# Single-residue edits to a nanobody against a DUF6385 domain-containing protein

The target is a DUF6385 domain-containing protein from Actinomycetes.

Target sequence: MRESHTAILERRNALDHDHLTEPFECAWASEATFYVYPTGPGPAVRLRAECSADGQRWVPHGADTEVAADGSGARLPLSHFDGWLRLRLSRSDDSATTVAYDVYLTLKE

Starting nanobody, numbered sequentially along the chain: QVQLVESGGGLVQAGGSLRLSCAASGFTSDIPVTAWYRQAPGKEREWVAAIFKSDGSTKYADSVKGRFTISRDNAKNTVYLQMNSLKPEDTAVYYCYVLSGGQYWGQGTQVTVSA

Modelled complex:
């Protein structure tokens, strides 16, 4: 039976600049989903998945979504990925805020 | 502290066999996924095999299917990679990988297959 496994990529990151999560080796996994949870309402955050064959050179996966300003979380499921994954997070503005973000990657066997 | 220690690498002639071991220590929870990766000089690190605790199932990269077998000894908290019918293109540093809340890597063990 195939199970899902969760890795914590970011804990309470303020996203004070354009941020890239640590490269995560996913070649064994059949499915992957990023989850992003803000601590509350704040600037919108664009989420863009990137993939890599070598963990060093990156291209867009094509999957793209947004953490809405109202503080609801975001789910970004991925299909057709190989090797390494990371998430690029970009705030819509750089104004001062107390909002921080948790980022998880779920991987299915 | 979490540690993964690979052993069993060495020099072997083509057609030969080696068994790699990865001893895991310092993990406070179950280890649901263990895998082997390898990196040849000048090439990217590539996945080789995985074993899942949930049902003991295994997965293999196409390049090693039928030649390599991953297995696990839960009592020793050790994962093995039995490598048979070795080819020069199997020459690489072999790394143990564990997923347990995050990803963890060993320091690697060199495998060299001479023609």
């Amino acid at each position: 039976m195939r199970e899902s496994h969760t890795a914590i990529l970011e804990r309470r990151n303020a996203l004070d600049h354009d941020h890239l999560t640590e490269p995560f080796e996913c070649a064994w996994a059949s499915e992957a989903t990023f989850y992003v949870y803000p601590t509350g309402p704040g600037p919108a955050v664009r989420l863009r998945a990137e993939c890599s064959a070598d963990g060093q050179r990156w291209v867009p996966h094509g999957a793209d979504t947004e953490v809405a300003a109202d503080g609801s979380g975001a789910r970004l499921p991925l299909s057709h990925f190989d090797g390494w994954l990371r998430l690029r997070l970009s705030r819509s503005d750089d104004s001062a805020t107390t909002v921080a973000y948790d980022v998880y990657l779920t991987l299915k066997e | 502290q979490v540690q993964l220690v690979e052993s069993g690498g060495g020099l072997v002639q083509a057609g030969g066999s080696l068994r790699l071991s990865c001893a895991a220590s310092g993990f406070t929870s179950d280890i649901p996924v263990t895998a082997w990766y390898r990196q040849a000089p000048g090439k990217e690190r590539e996945w080789v095999a995985a074993i899942f605790k949930s049902d003991g199932s295994t997965k293999y990269a196409d390049s090693v299917k039928g030649r390599f077998t991953i297995s696990r000894d839960n009592a020793k908290n050790t994962v093995y990679l039995q490598m048979n019918s070795l080819k020069p293109e199997d020459t690489a540093v072999y790394y143990c990988y564990v997923l347990s809340g995050g990803q963890y890597w060993g320091q690697g063990t060199q495998v060299t297959v001479s023609a």

Every structure and binding effect described here is a computational prediction, not a measurement.

1. L99D is likely to be detrimental to binding relative to the template, meaning the best design so far, here the starting nanobody. Binder L99 lies in CDR3 against target H5, F24 and W28. With aspartate there, the complex cannot be modeled reliably. A short, charged side chain probably suits these rings poorly, since it offers little nonpolar surface and is costly to shield from water. L99 is retained.

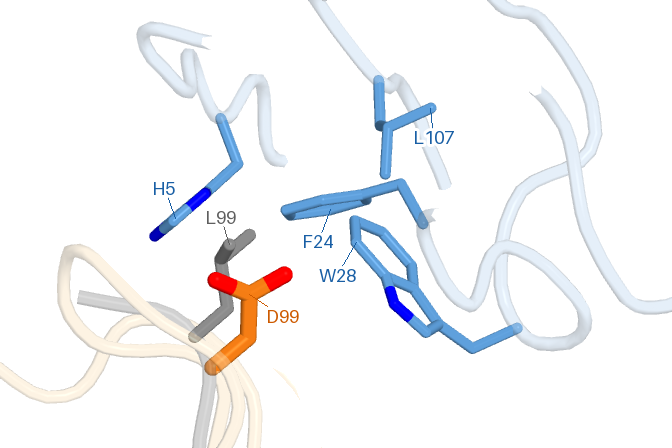
L99D beside target H5, F24, W28 and L107, with the old side chain gray, the new one orange and target residues blue. These views use one predicted model apiece and draw its polar contacts as dashes; the text follows the consensus of the predictions, so the two can differ.

2. For K59T, the prediction is weaker affinity than the template's. Binder K59, in CDR2, donates a hydrogen bond to the backbone of target W28, whereas the threonine variant has no dependable binding geometry. Threonine can also form hydrogen bonds, but it is much shorter than lysine and may not reach. It also removes a positive charge from a binder facing several acidic residues. The edit is dropped.

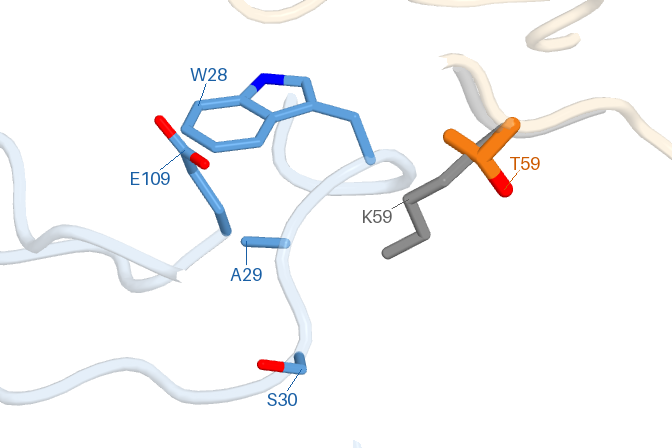
K59T overlaid on the template's pose, with target W28, A29, S30 and E109.

3. F52Y, when modeled, appears to impair binding. Binder F52, in CDR2, rests against target W28 and the C-terminal E109, and the variant's placement on the target is uncertain. Tyrosine differs only by a hydroxyl at the tip of the ring, which suggests that this spot lacks either room for the group or a suitably placed partner. The template keeps F52.

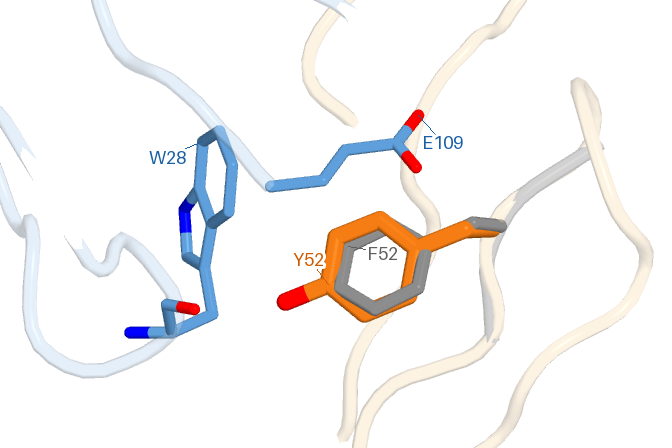
F52Y overlaid on the template's pose, with target W28 and E109.

4. Should Q103L be adopted, the target is expected to be held more tightly. Binder Q103, in CDR3, touches target F24 and hydrogen bonds to the backbone of P23 and E25. Leucine keeps only the F24 contact. Elsewhere, binder Y97 gains contact with target E25, binder Y37 loses its hydrogen bond to that residue, and binder L99 parts from target H5 and F24. A compact nonpolar partner for F24 may be worth more than the polar bonds given up. Q103L enters the template.

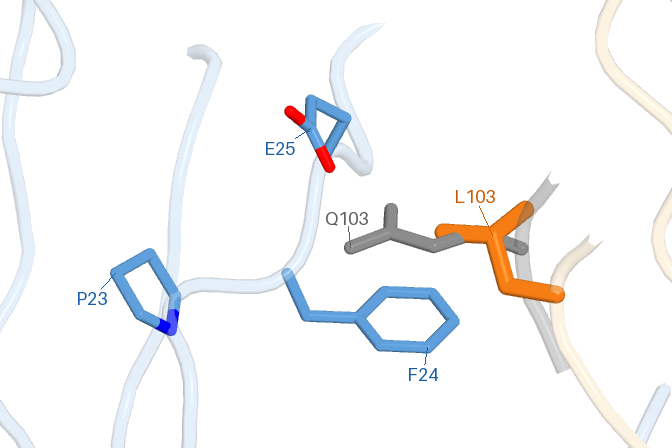
Q103L with target P23, F24 and E25.

5. With P32S, the binder is predicted to bind the target more readily. Binder P32, in CDR1, sits against target H5, which the serine only grazes. However, binder F52 and L99 now both meet H5, and binder S57 gains a hydrogen bond to target E109, while L99 loses contact with target W28. The benefit may be indirect, with a small, less constrained residue letting neighboring loops settle around H5. P32S is carried forward.

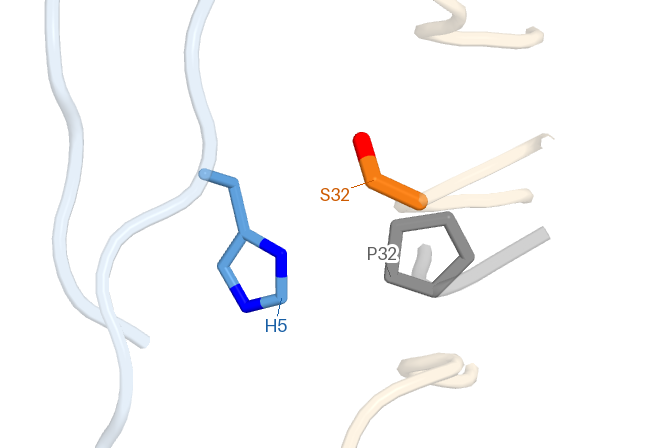
P32S with target H5.

6. Variant D55E shows increased computed affinity relative to the template. Binder D55, in CDR2, holds its negative charge close to that of target E109. Glutamate is no longer in that position and only brushes target M1. Binder R45, in the framework, also gains a salt bridge to target E25, while binder L99 loses contact with target H5. The longer side chain plausibly carries the charge away from E109, although the new salt bridge may contribute too. D55E joins the template.

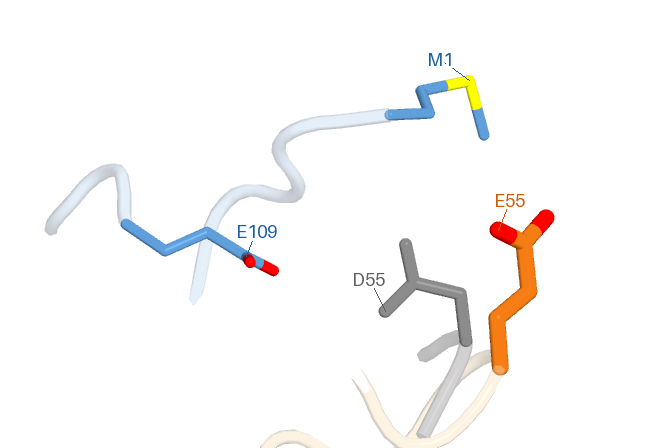
D55E with target M1 and E109.

7. S57D is likely to be roughly neutral for binding relative to the template. Binder S57, in CDR2, hydrogen bonds to target E109, and aspartate replaces that bond with a close pairing of negative charges. The contacts do not explain why this costs so little, though a chain terminus may be mobile enough to accommodate it. With no gain, S57 stays.

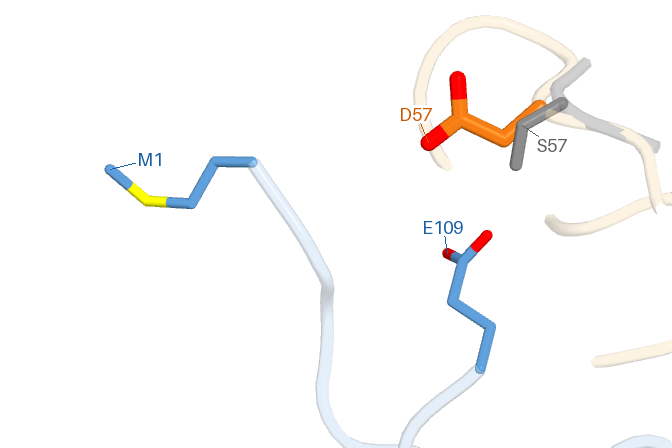
S57D with target M1 and E109.

8. For F52R, the prediction is a large loss of affinity. Binder F52 now lies against target H5, W28 and E109, and the arginine variant yields no reliable complex. A positive charge might seem to suit E109, but a flexible, charged side chain probably cannot replace a flat nonpolar ring beside H5 and W28. As with tyrosine, added polarity here is not rewarded. The edit is discarded.

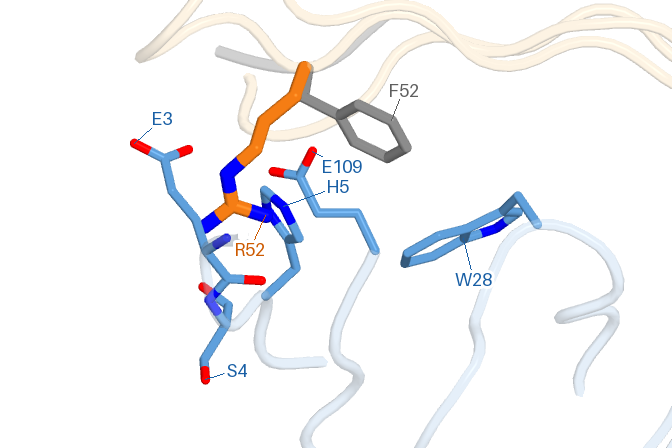
F52R overlaid on the template's pose, with target E3, S4, H5, W28 and E109.

9. F52Y, modeled this time alongside P32S/D55E/Q103L, appears to impair binding severely. The template's phenylalanine touches target H5 as well as W28 and E109, while the tyrosine variant again has no well-defined position on the target. The accepted edits have apparently done nothing to accommodate a hydroxyl at this spot, and F52 remains.

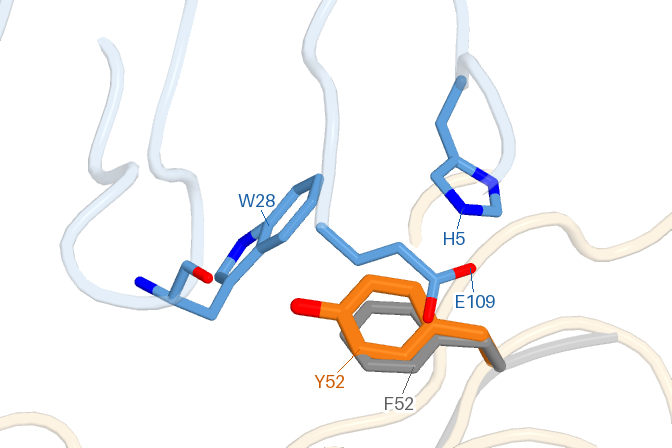
F52Y overlaid on the template's pose, with target H5, W28 and E109.

10. Should Y97H be adopted, the target is expected to be held far more weakly. Binder Y97, at the base of CDR3, lies against target E25 and W28 and hydrogen bonds to both, in the case of E25 through the backbone. With histidine, the binding arrangement becomes uncertain. The smaller ring probably cannot provide both tyrosine's contact surface and the reach of its hydroxyl. Y97 is kept.

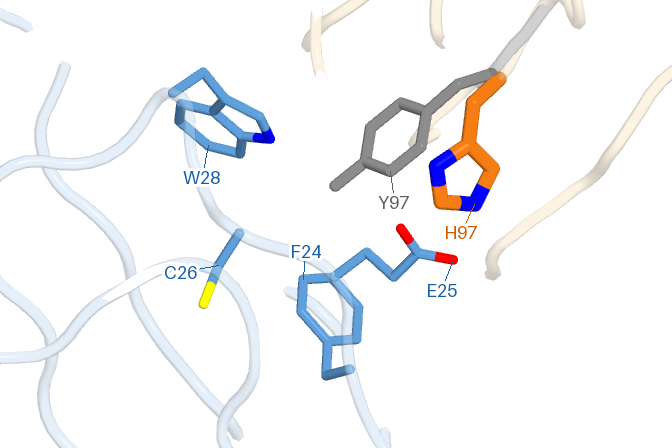
Y97H overlaid on the template's pose, with target F24, E25, C26 and W28.

11. With S54Y, the binder is predicted to bind much less readily. Binder S54, in CDR2, fits against target E3 and hydrogen bonds to it through both backbone and side chain. No trustworthy complex emerges for the variant. Tyrosine retains a hydroxyl but places it at the end of a bulky ring, which may prevent the loop from approaching E3 so closely. The edit is not taken up.

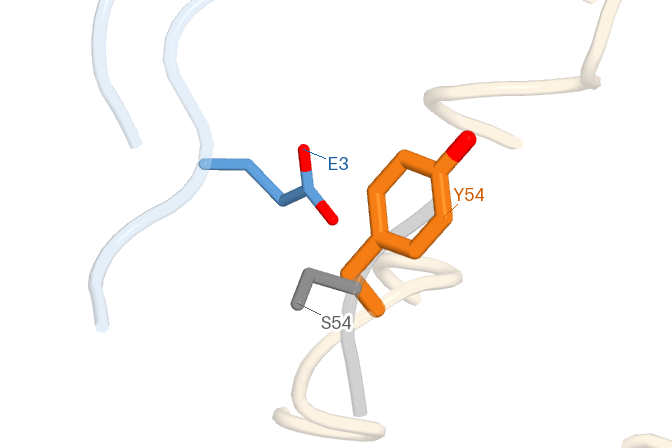
S54Y with target E3.

12. Variant L99N shows sharply decreased computed affinity relative to the template. Binder L99 at this stage contacts target T6, A7 and F24, and the asparagine variant cannot be placed with confidence. Asparagine resembles leucine in size and carries no charge. Together with L99D, this suggests that the position needs nonpolar surface and that avoiding a charge is not enough. L99 stays.

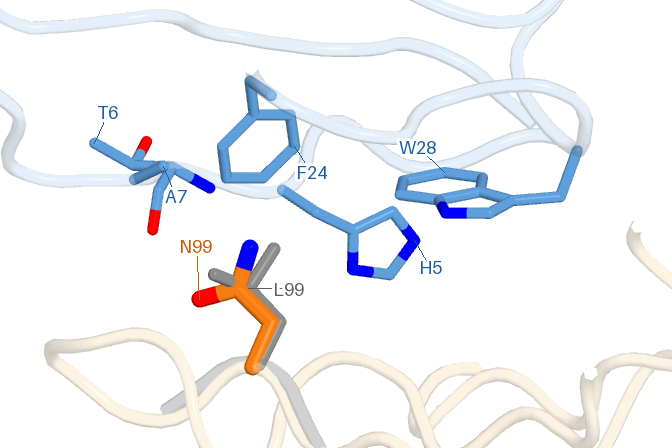
L99N overlaid on the template's pose, with target H5, T6, A7, F24 and W28.

13. S54D is likely to be about neutral for binding relative to the template. Aspartate stays in contact with target E3 but gives up serine's hydrogen bonds and brings like charges together. Elsewhere, binder Y37 regains its hydrogen bond to target E25 and binder L99 its contact with target H5, while binder R45 loses its salt bridge to E25. These shifts may offset one another. Set beside S54Y, the result suggests that size matters more than charge here. S54 is retained.

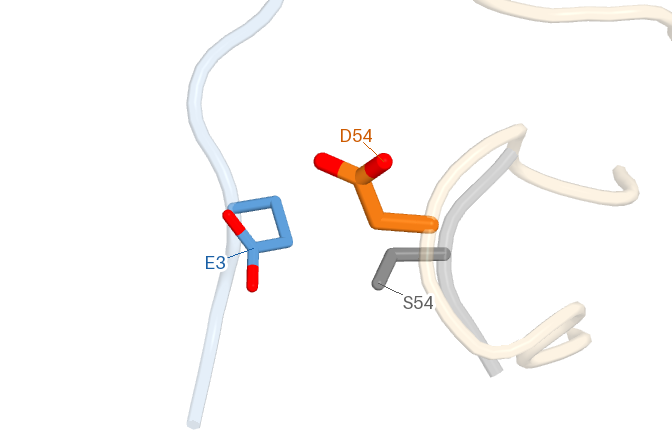
S54D with target E3.

14. For L103P, the prediction is greatly weakened affinity. Binder L103 rests on target F24, and the proline variant lacks a credible binding geometry. Although proline is nonpolar, it has little reach, restricts the backbone and has no backbone NH to donate. It may therefore both uncover F24 and distort the end of CDR3. The template keeps L103.

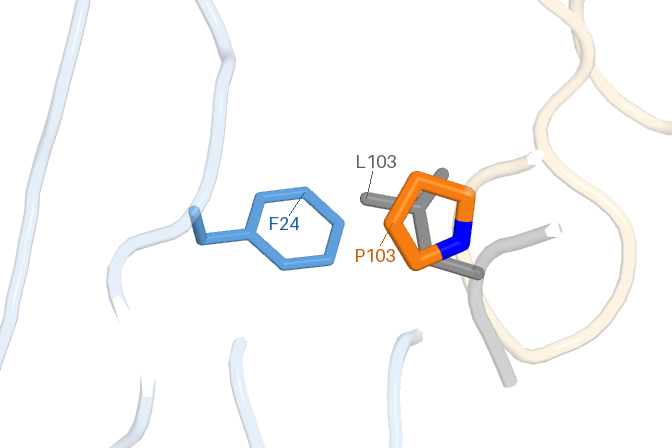
L103P with target F24.

15. S57N, when modeled, appears to enhance binding. Binder S57 hydrogen bonds only to target E109, whereas asparagine bonds to both E3 and E109. Binder S54 loses some close contact with target E3. The neutral amide can donate hydrogen bonds to both glutamates, which the similarly sized aspartate of S57D normally cannot, and this bridging probably accounts for the gain. S57N enters the template.

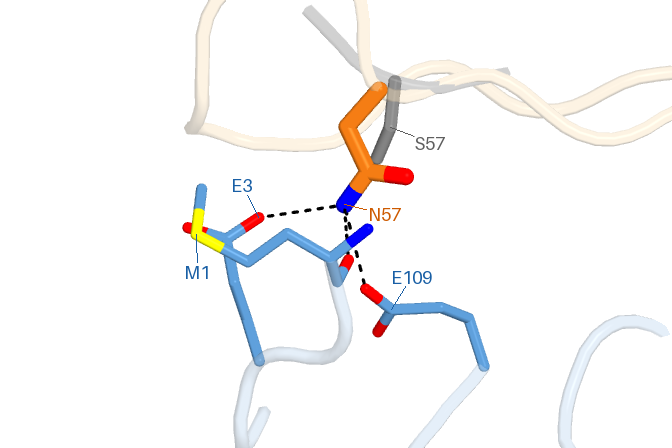
S57N with target M1, E3 and E109.

16. Should F52Y be adopted now that the template carries S57N, the target is expected to be held far more weakly. Binder F52 still meets target H5, W28 and E109, and tyrosine once more leaves the complex poorly defined. The same direction of effect on different templates points to a local intolerance of the hydroxyl. F52 is kept.

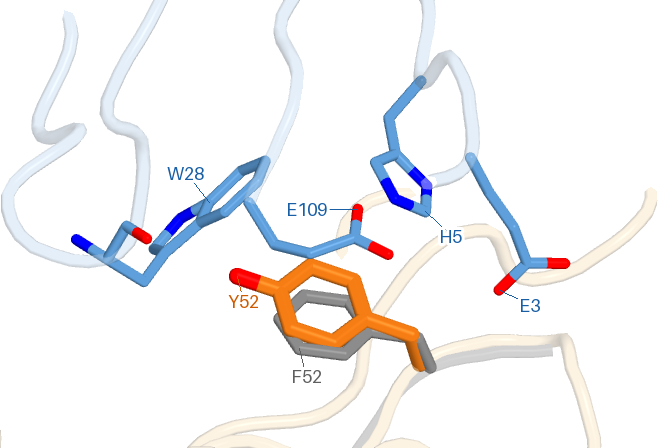
F52Y overlaid on the template's pose, with target E3, H5, W28 and E109.

17. With G102R, the binder is predicted to bind more readily. Binder G102, in CDR3, has no consistent contact with the target, and the arginine's only notable feature is its proximity to target R11, another positive charge. The contacts therefore do not explain the gain. Replacing glycine might steady the loop next to binder G101, which forms a backbone hydrogen bond with target I8, but this is conjecture. G102R is carried forward.

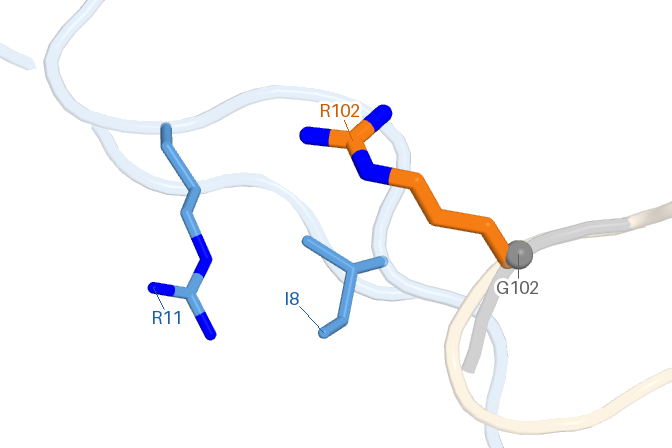
G102R with target I8 and R11.

18. Variant L103Y shows decreased computed affinity relative to the template. Tyrosine keeps leucine's contact with target F24, adds one with E25 and hydrogen bonds to the backbone of P23. Binder Y37 gains a hydrogen bond to target E25, and binder L99 meets target W28. However, binder S32 loses the hydrogen bond it has by now formed with target H5, and binder R45 loses its salt bridge to target E25. The larger ring may shift the binder, making local gains at the expense of contacts farther away. L103 stays.

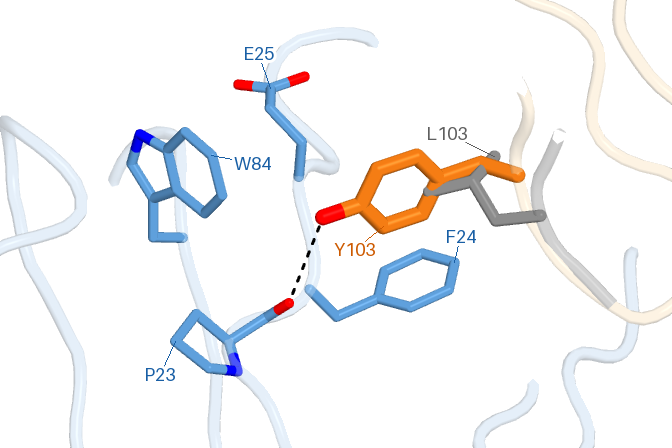
L103Y with target P23, F24, E25 and W84.

19. S32H is likely to be strongly detrimental to binding relative to the template. Binder S32 hydrogen bonds to target H5, while histidine leans against it without that bond. Binder K53 also loses its backbone hydrogen bond to target E3. Both proline and histidine press against H5 and both fare worse than serine, which suggests that a small polar group suits this spot better than added contact surface. The edit is rejected.

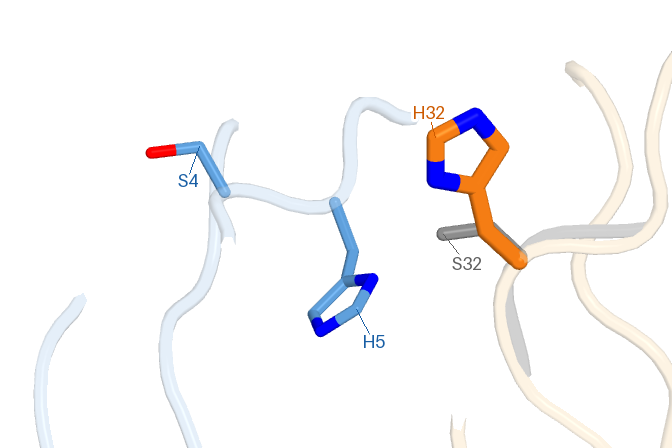
S32H with target S4 and H5.

The best design overall carries P32S/D55E/S57N/G102R/Q103L. It is predicted to bind far better than the starting nanobody, and its interface is modeled with confidence.

Final sequence: QVQLVESGGGLVQAGGSLRLSCAASGFTSDISVTAWYRQAPGKEREWVAAIFKSEGNTKYADSVKGRFTISRDNAKNTVYLQMNSLKPEDTAVYYCYVLSGRLYWGQGTQVTVSA

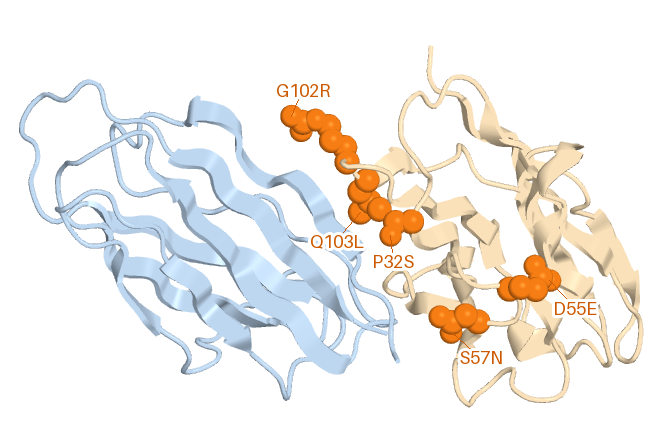
The final complex, with the target pale blue, the binder pale orange and the side chains that differ from the start as orange spheres.

The predictions favor a binder that covers target H5, F24 and W28 with closely fitted, largely nonpolar side chains. On the binder, that means phenylalanine at 52, leucine at 99 and 103, and tyrosine at 97, which also hydrogen bonds to the target. Binder V33 and W47 add contact with target W28, and binder Y37, R45 and W105 surround target E25, although none of these was varied.

Around this core, the predictions favor hydrogen-bonding groups of suitable length: serine at binder 32 for target H5, a small residue at 54 for target E3, asparagine at 57 for target E3 and E109, and lysine at 59 for the backbone of target W28. Glutamate is preferred to aspartate at binder 55, and arginine to glycine at 102, the latter for unclear reasons.

The edits predicted to be worth avoiding are added polarity at binder 52 or 99, bulky rings at 32 or 54, shorter side chains at 59 or 97, and proline or tyrosine at 103. Nearby like charges are tolerated at 54, 57 and 102, so fit appears to be a better guide against this target than charge alone.